An antibody Fv against a TfoX N-terminal domain-containing protein

The binder, an antibody Fv, covered two helical stretches and the adjoining loops of a bacterial TfoX N-terminal domain-containing protein. This surface mixed leucines and alanines with charged side chains. All binding effects described here, like the structures behind them, were computed rather than measured.

Target: MTDSEAEYTRVGHHISGAEQSQMFGKPCFKTGGKAFVSYFQDAMVFKLTGDAHTRALALDGAQLFDPSGKGRAMKEWVQVPFAYKDLWPELASAARQYIGG

Starting Fv: VH: QVHLVQSGSELKKPGASVKVSCKASGYNFTSLTMKWVRQAPGQGLEWMGWIIIVTGKPAYAQGFTGRFVFSLDTSVDTAFLEISSLKTEDTGIYYCATLIAVPVPSDPGGSSFEAVWGRGTLVTVSS VL: QSVLTQPPSASGTPGQSVNISCSGSSSLMRRDTLYWYQQLPGTAPKLLIYRYDKRPSGVPDRFSGSKSDTSASLAISGLRSEDEADYYCATFDTSGSRHLFGGGTKLTVL

Structure prediction before any mutation:
Amino acid sequence: MTDSEAEYTRVGHHISGAEQSQMFGKPCFKTGGKAFVSYFQDAMVFKLTGDAHTRALALDGAQLFDPSGKGRAMKEWVQVPFAYKDLWPELASAARQYIGG
Amino acid sequence: QVHLVQSGSELKKPGASVKVSCKASGYNFTSLTMKWVRQAPGQGLEWMGWIIIVTGKPAYAQGFTGRFVFSLDTSVDTAFLEISSLKTEDTGIYYCATLIAVPVPSDPGGSSFEAVWGRGTLVTVSS
Amino acid sequence: QSVLTQPPSASGTPGQSVNISCSGSSSLMRRDTLYWYQQLPGTAPKLLIYRYDKRPSGVPDRFSGSKSDTSASLAISGLRSEDEADYYCATFDTSGSRHLFGGGTKLTVL
């Protein structure tokens, strides 16, 4: 397990009610059956809307999540590199709040 | 909208210190990630690193992990770059910069980007 | 080692088109985080293109970007004398957790 994957796991487990799971063969955390975070290529991925989405995309190196790499990005999911790991807890909380609302 | 106002030019001798300020206005300061960029005379742009304002956590590029310190005063929405033990090789223009995203109404999951740069602070280190 | 490589210079005549290339490894260029900056003489850089081919508000559509697996290109059509500037590509290298600038391309308008 890489440092980034370990940090993703730690952040996900700190979200109240979060259950570690899978989404189309990708790791994720869910609550109430709804995925809100994932892990991909040394980055944590967050399902976001509103201001949280806007701020996450403004981070250099952040991008819309495109697991195929072929320009088919998932519009609500923002991939945030490990360099910004200190923001991961805040973003995970925003993602959790989004799916609960 | 967002403006970054940097302190004025500095003329220093080797061995001195300098503190460059970058005051932000027109945006929520704590939501920014402030980047610092150096440009030596006649040279290209060089990333020095950044500071995540909400956490206060700096990250420094390789080559900038010693004499260079990023700091903040959130009471006046200002980021700082301090360079200690100045060398003549530190001569250059120092920029603060940030990237902001603006929601695109026709694409709810997408955003348009704007980059905001300070005008730069010339630091001259000369004996 | 991860680098972005640009030609050191380019030239064109008013009204013509010019392309400025930026190359890197396939893993670096596969990411959707490539930017182009214009730096006019004596001024701070200005963002022209983000995410390979998107323009910020206020940037004319004669500036356009494109990408391939190992390169990106900035195209400037309808070249004007005020386009004479230095042009930099930039990205974030997630494998090294660092920002990268290309070396810059000095565009001369003849």

Binder residues are marked HC (heavy chain) or LC (light chain), and unmarked residues belong to the target. Numbering runs sequentially along each chain, not by an antibody scheme.

At the start, HC K35 and HC K57 formed salt bridges with D60 and D86, respectively. HC W50 lay against A83 and Y84, HC I52 against L87, and LC F92 against D60, G61 and A83, while CDR-H3 covered T54, L57 and A58.

1. With HC G109L/LC H99A, the binder was predicted to hold the target about as tightly as the starting design, which remained the current lead. In CDR-H3, leucine exchanged glycine's faint contact with H53 for packing against E76, while the CDR-L3 alanine gave up a marginal contact with D60. Q63 lost its packing with LC D32 but gained a hydrogen bond with the backbone of LC R31.

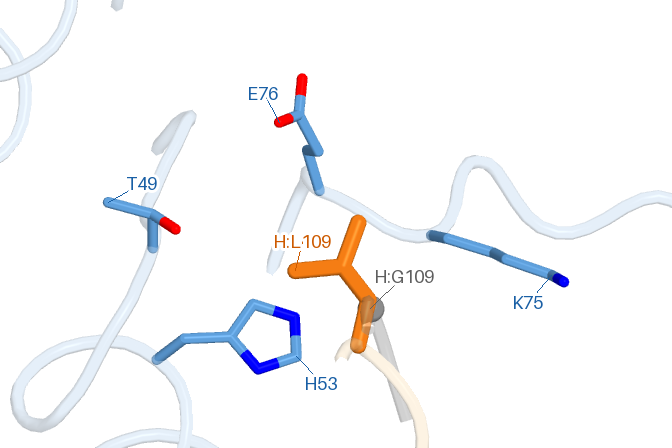
HC G109L is shown near H53, K75 and E76, with the old side chain gray, the new one orange and target residues blue. The close-ups each come from a single predicted structure, whose polar contacts are dashed; the description keeps to bonds found in a majority of the models.

2. HC V54P/LC D32N had the advantage over the current lead in predicted binding, and both substitutions were carried forward. In CDR-H2, proline rested on L87, which valine had only grazed. The CDR-L1 asparagine let go of Q63, but neighboring LC R31 gained a salt bridge with D42 and hydrogen bonds to Q63 and the Q41 backbone. LC R51 lost its bond to the A62 backbone. Either the nonpolar packing or the new polar network could explain the gain.

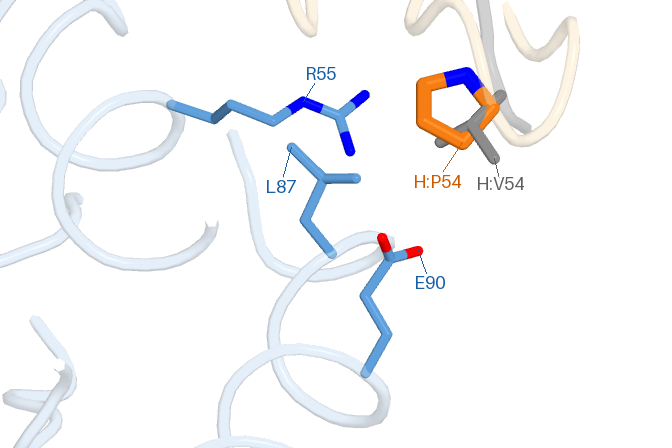
HC V54P is shown with R55, L87 and E90.

3. With HC P54D/HC F113H/LC T94P, predicted affinity fell. Aspartate traded packing on L87 for a salt bridge with R55, but sat against the like charge of E90. In CDR-H3, histidine replaced packing against L57 and A58 with a hydrogen bond to the L57 backbone. The CDR-L3 proline left P81, and LC R31 lost its polar network. The new polar contacts apparently could not repay these losses.

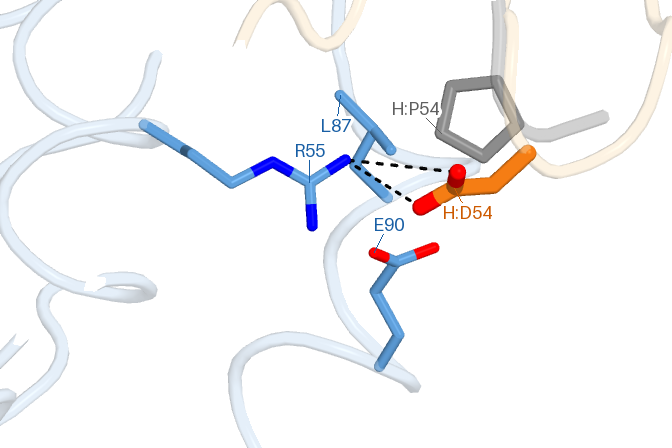
HC P54D is shown with R55, L87 and E90.

4. With HC S31N/LC S97K, the modelled binder held the target less tightly. The CDR-H1 asparagine lost serine's slight contact with R55. In CDR-L3, lysine lay against F82, where serine had skimmed F82 and A83. Elsewhere, LC Y35 lost a hydrogen bond to the G61 backbone, a possible cause of the decline.

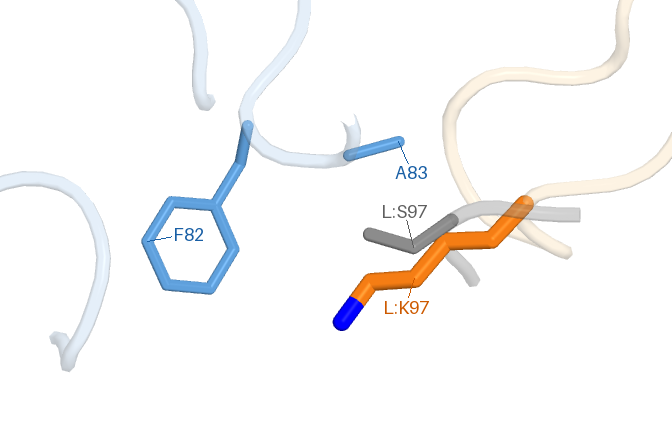
LC S97K is shown beside F82 and A83.

5. HC T30D/HC P54F left a large advantage in predicted binding with the current lead. The contacts scarcely explained it: HC position 30 in CDR-H1 stopped packing against R55 but kept its backbone hydrogen bond, and phenylalanine met L87 as proline had. Losing proline's backbone restraint or adding a charge may have been costly.

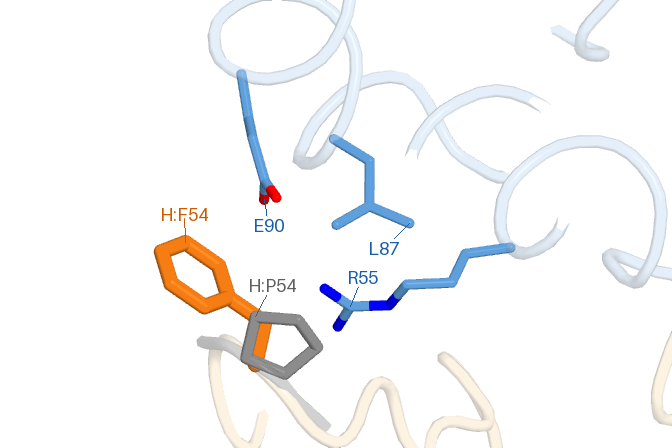
HC P54F is shown with R55, L87 and E90.

6. With HC L99Q/LC T94N, computed affinity stayed about where it was, and the mutant was not kept. In CDR-H3, glutamine exchanged leucine's packing against A58 for a hydrogen bond to its backbone and still lay against D60. Asparagine preserved threonine's contact with P81. Both sites seemed to accept an amide.

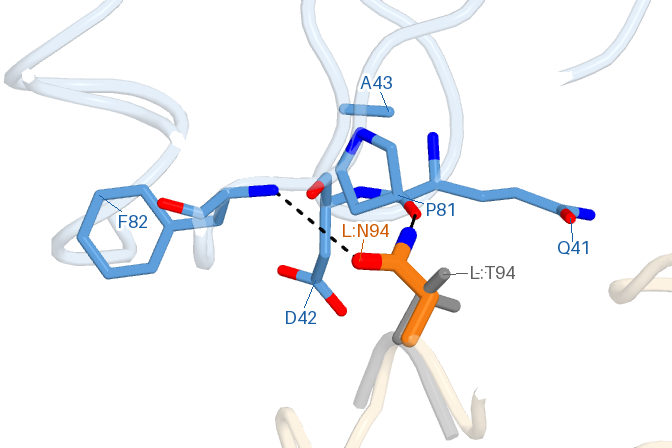
LC T94N is shown near Q41, D42 and P81.

7. With LC F92S/LC T94S, the binder was predicted to bind far less tightly. In CDR-L3, phenylalanine had spanned G61, P81 and A83, and threonine had also covered P81. The two serines hardly reached the target. LC R31 lost its hydrogen bonds to Q41 and Q63, although LC R51 gained contact with L57. Removing a broad ring from these small residues was the likeliest cost, though that substitution was never tested alone.

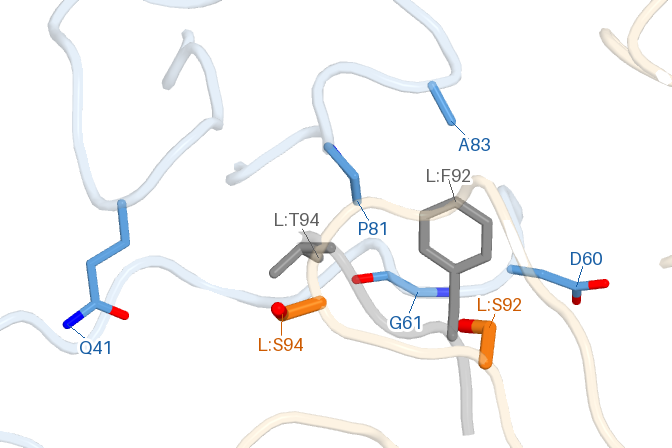
LC F92S/LC T94S is shown with D60, G61, P81 and A83.

8. HC I100L/HC D107T roughly tied in predicted binding with the current lead, which was retained. Both sites lay in CDR-H3. Leucine, like isoleucine, only brushed A58, and threonine gave up aspartate's salt bridge with K75. That bridge seemed to contribute little, as is common when pairing charges barely repays their loss of water.

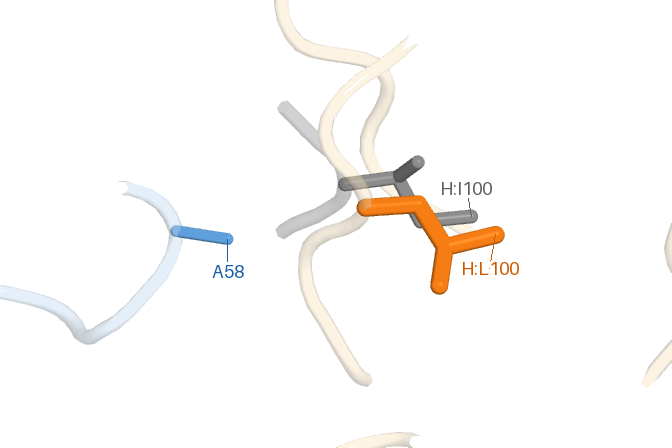
HC I100L is shown beside A58.

9. With HC P54G/HC I100K/LC S97D, modelled affinity dropped. The Fv sat differently on the target: glycine lay loosely near L64 and K75 instead of on L87, lysine grazed G61 instead of A58, and aspartate left the edge of F82 and A83 to pair with R55. A more flexible CDR-H2 or the new charges may have disfavored the earlier orientation.

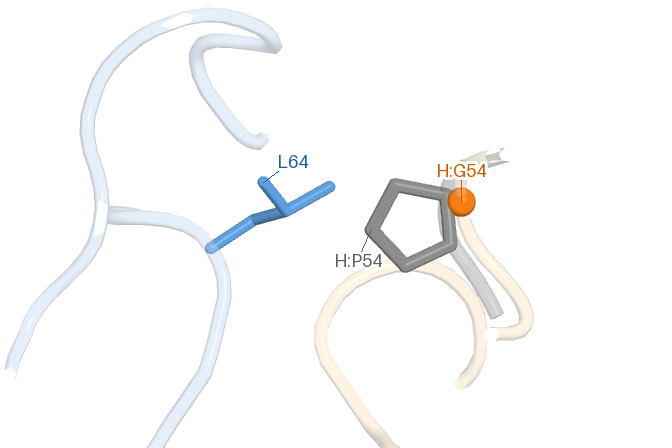
HC P54G is shown near L64, with the old binder laid onto the new pose.

10. With HC L32E/LC R31Q, the binder was expected to hold the target less tightly. The CDR-H1 leucine had nestled among R55, L59 and L87, whereas glutamate kept only L59. Glutamine lost arginine's salt bridge with D42 and the hydrogen bonds to Q41 and Q63, and LC Y35 lost its bond to G61. The mutant probably suffered both from adding a charge to a largely nonpolar site and from removing a well-paired one.

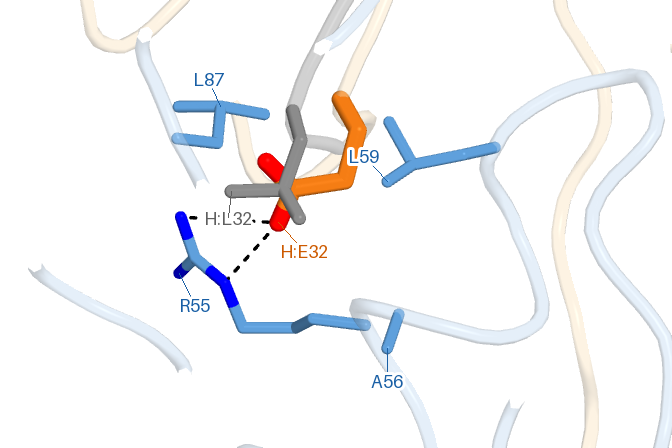
HC L32E is shown with R55, A56, L59 and L87.

11. HC L99V/LC S95V against the current lead was a near tie in computed binding, and neither substitution was kept. The shorter HC valine retained A58 but no longer reached D60, suggesting that leucine's packing there mattered little. LC position 95, in CDR-L3, made no lasting contact as either residue.

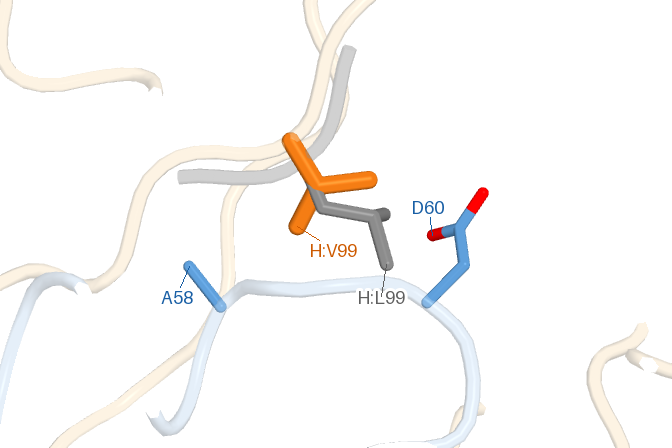
HC L99V is shown with A58 and D60.

12. With HC D107L/HC P108D, predicted affinity was essentially unchanged, and the current lead stood. Leucine removed the salt bridge with K75, and the adjacent aspartate, like the proline it replaced, found no steady partner. The bridge again appeared dispensable.

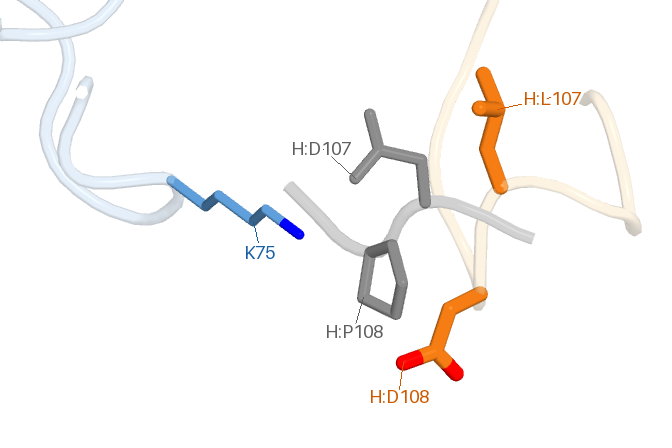
HC D107L/HC P108D is shown with K75.

13. With HC T55V/HC A101V, the modelled binder bound about as tightly as before, and the mutant was set aside. In CDR-H2, valine skimmed D86 as threonine had. In CDR-H3, valine covered T54 and A58 as alanine had, so the extra bulk found no new partner. The bridge from HC D107 to K75 lapsed without evident cost.

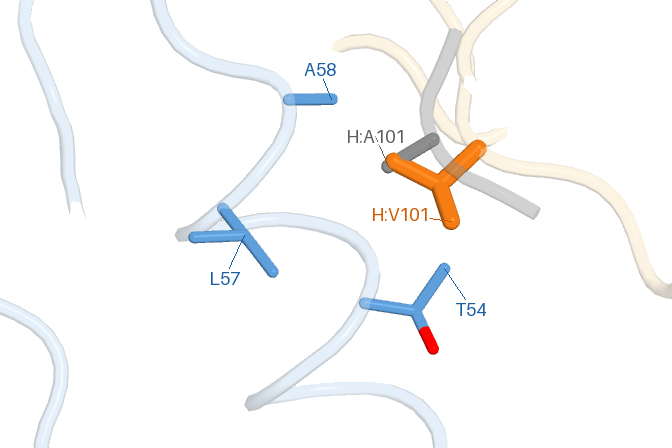
HC A101V is shown with T54, L57 and A58.

14. HC T30I/HC L99N took the advantage in predicted binding and became the current lead. Where leucine had only packed, asparagine hydrogen-bonded to both D60 and the A58 backbone while still resting on A58. Isoleucine kept the backbone bond to R55 but lost threonine's packing. Elsewhere, LC R51 bonded to the L57 backbone and LC F92 reached Y84, while HC F113 left L57 and LC R31 lost its bond to Q63. The short amide may have fitted better than glutamine, which had not bonded to D60, but HC T30I could share the credit.

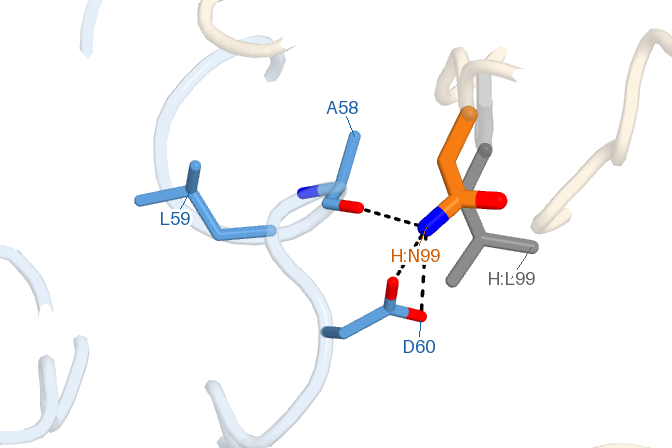
HC L99N is shown with A58, L59 and D60.

15. With HC T55I/HC F113I/LC H99M, predicted affinity rose, and this mutant became the current lead. HC I55 pressed against D86, which threonine had hardly reached, and HC I113 covered both L57 and A58, where phenylalanine had retained only A58. Methionine lost histidine's hydrogen bond to D60 but kept the packing. HC T33 gained L59, and LC R31 lay against Q41 and recovered its bond to Q63, while the recent LC contacts with L57 and Y84 disappeared. A closer fit of nonpolar side chains was a plausible cause, though no substitution was isolated.

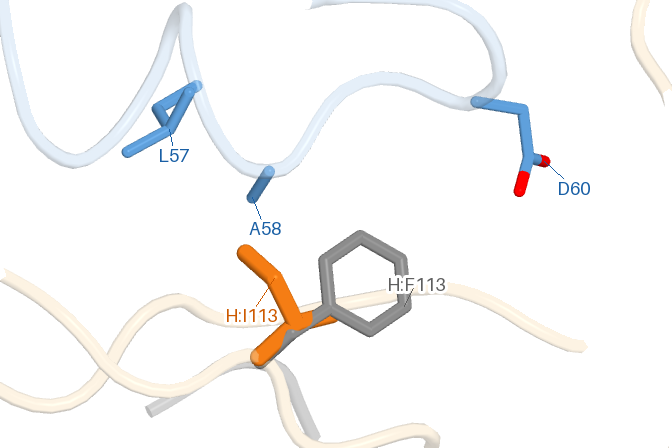
HC F113I is shown with L57, A58 and D60.

16. With LC T33I/LC S97T, the binder was predicted to bind less tightly. Both larger residues kept their predecessors' partners, G61 and Q63 for the CDR-L1 isoleucine and A83 for threonine. However, HC K35 lost its packing against D60, and LC R31 lost its packing against Q41 and its bond to Q63, while LC R51 gained L57. The added bulk may have displaced neighboring contacts.

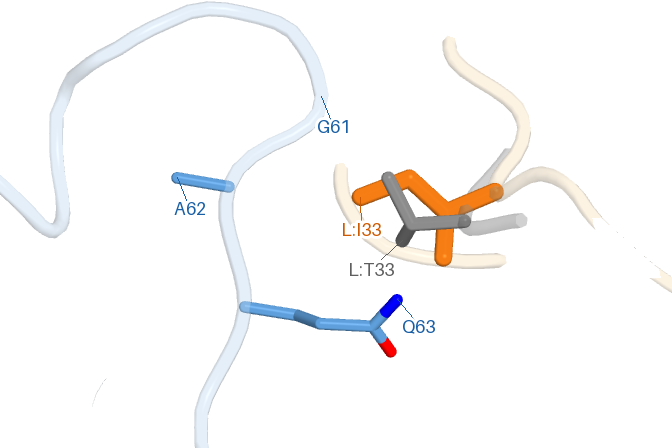
LC T33I is shown with G61, A62 and Q63.

The best design was mutant 15, which carried HC T30I/V54P/T55I/L99N/F113I and LC D32N/H99M. It was predicted to bind far better than the starting Fv, and its interface was modelled with confidence.

Final Fv: VH: QVHLVQSGSELKKPGASVKVSCKASGYNFISLTMKWVRQAPGQGLEWMGWIIIPIGKPAYAQGFTGRFVFSLDTSVDTAFLEISSLKTEDTGIYYCATNIAVPVPSDPGGSSIEAVWGRGTLVTVSS VL: QSVLTQPPSASGTPGQSVNISCSGSSSLMRRNTLYWYQQLPGTAPKLLIYRYDKRPSGVPDRFSGSKSDTSASLAISGLRSEDEADYYCATFDTSGSRMLFGGGTKLTVL

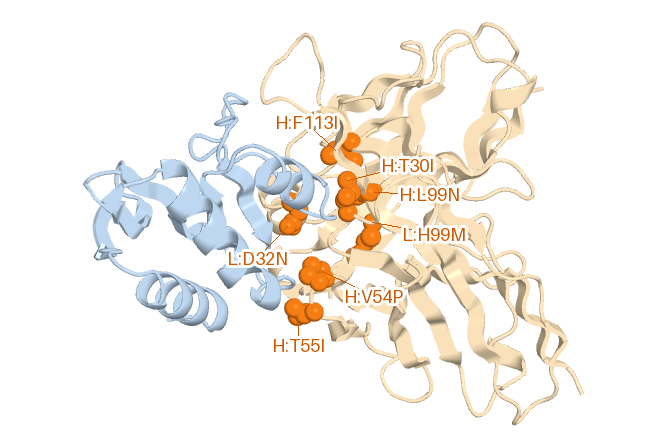
The final complex is shown with the target pale blue, the binder pale orange and side chains that differ from the start as orange spheres.

The predictions favored compact nonpolar side chains on the target's helices: HC L32, HC I52 and HC P54 around L87, HC I55 against D86, and HC I113 over L57 and A58. Aromatic rings covered the loops, with HC W50 on A83 and Y84 and LC F92 across G61, P81 and A83. The favored polar groups had specific partners: HC K35 and the short amide of HC N99 at D60, HC K57 at D86, LC R31 at Q41 and D42, and LC Y35 at the G61 backbone. The salt bridge to K75 appeared optional.

The predictions disfavored mutants that replaced HC P54, shrank LC F92, removed the charge of LC R31, put acids at HC positions 30 or 32, or enlarged LC S97. Because substitutions always came in groups, and several contact residues were never varied, these preferences remained inferences about individual positions.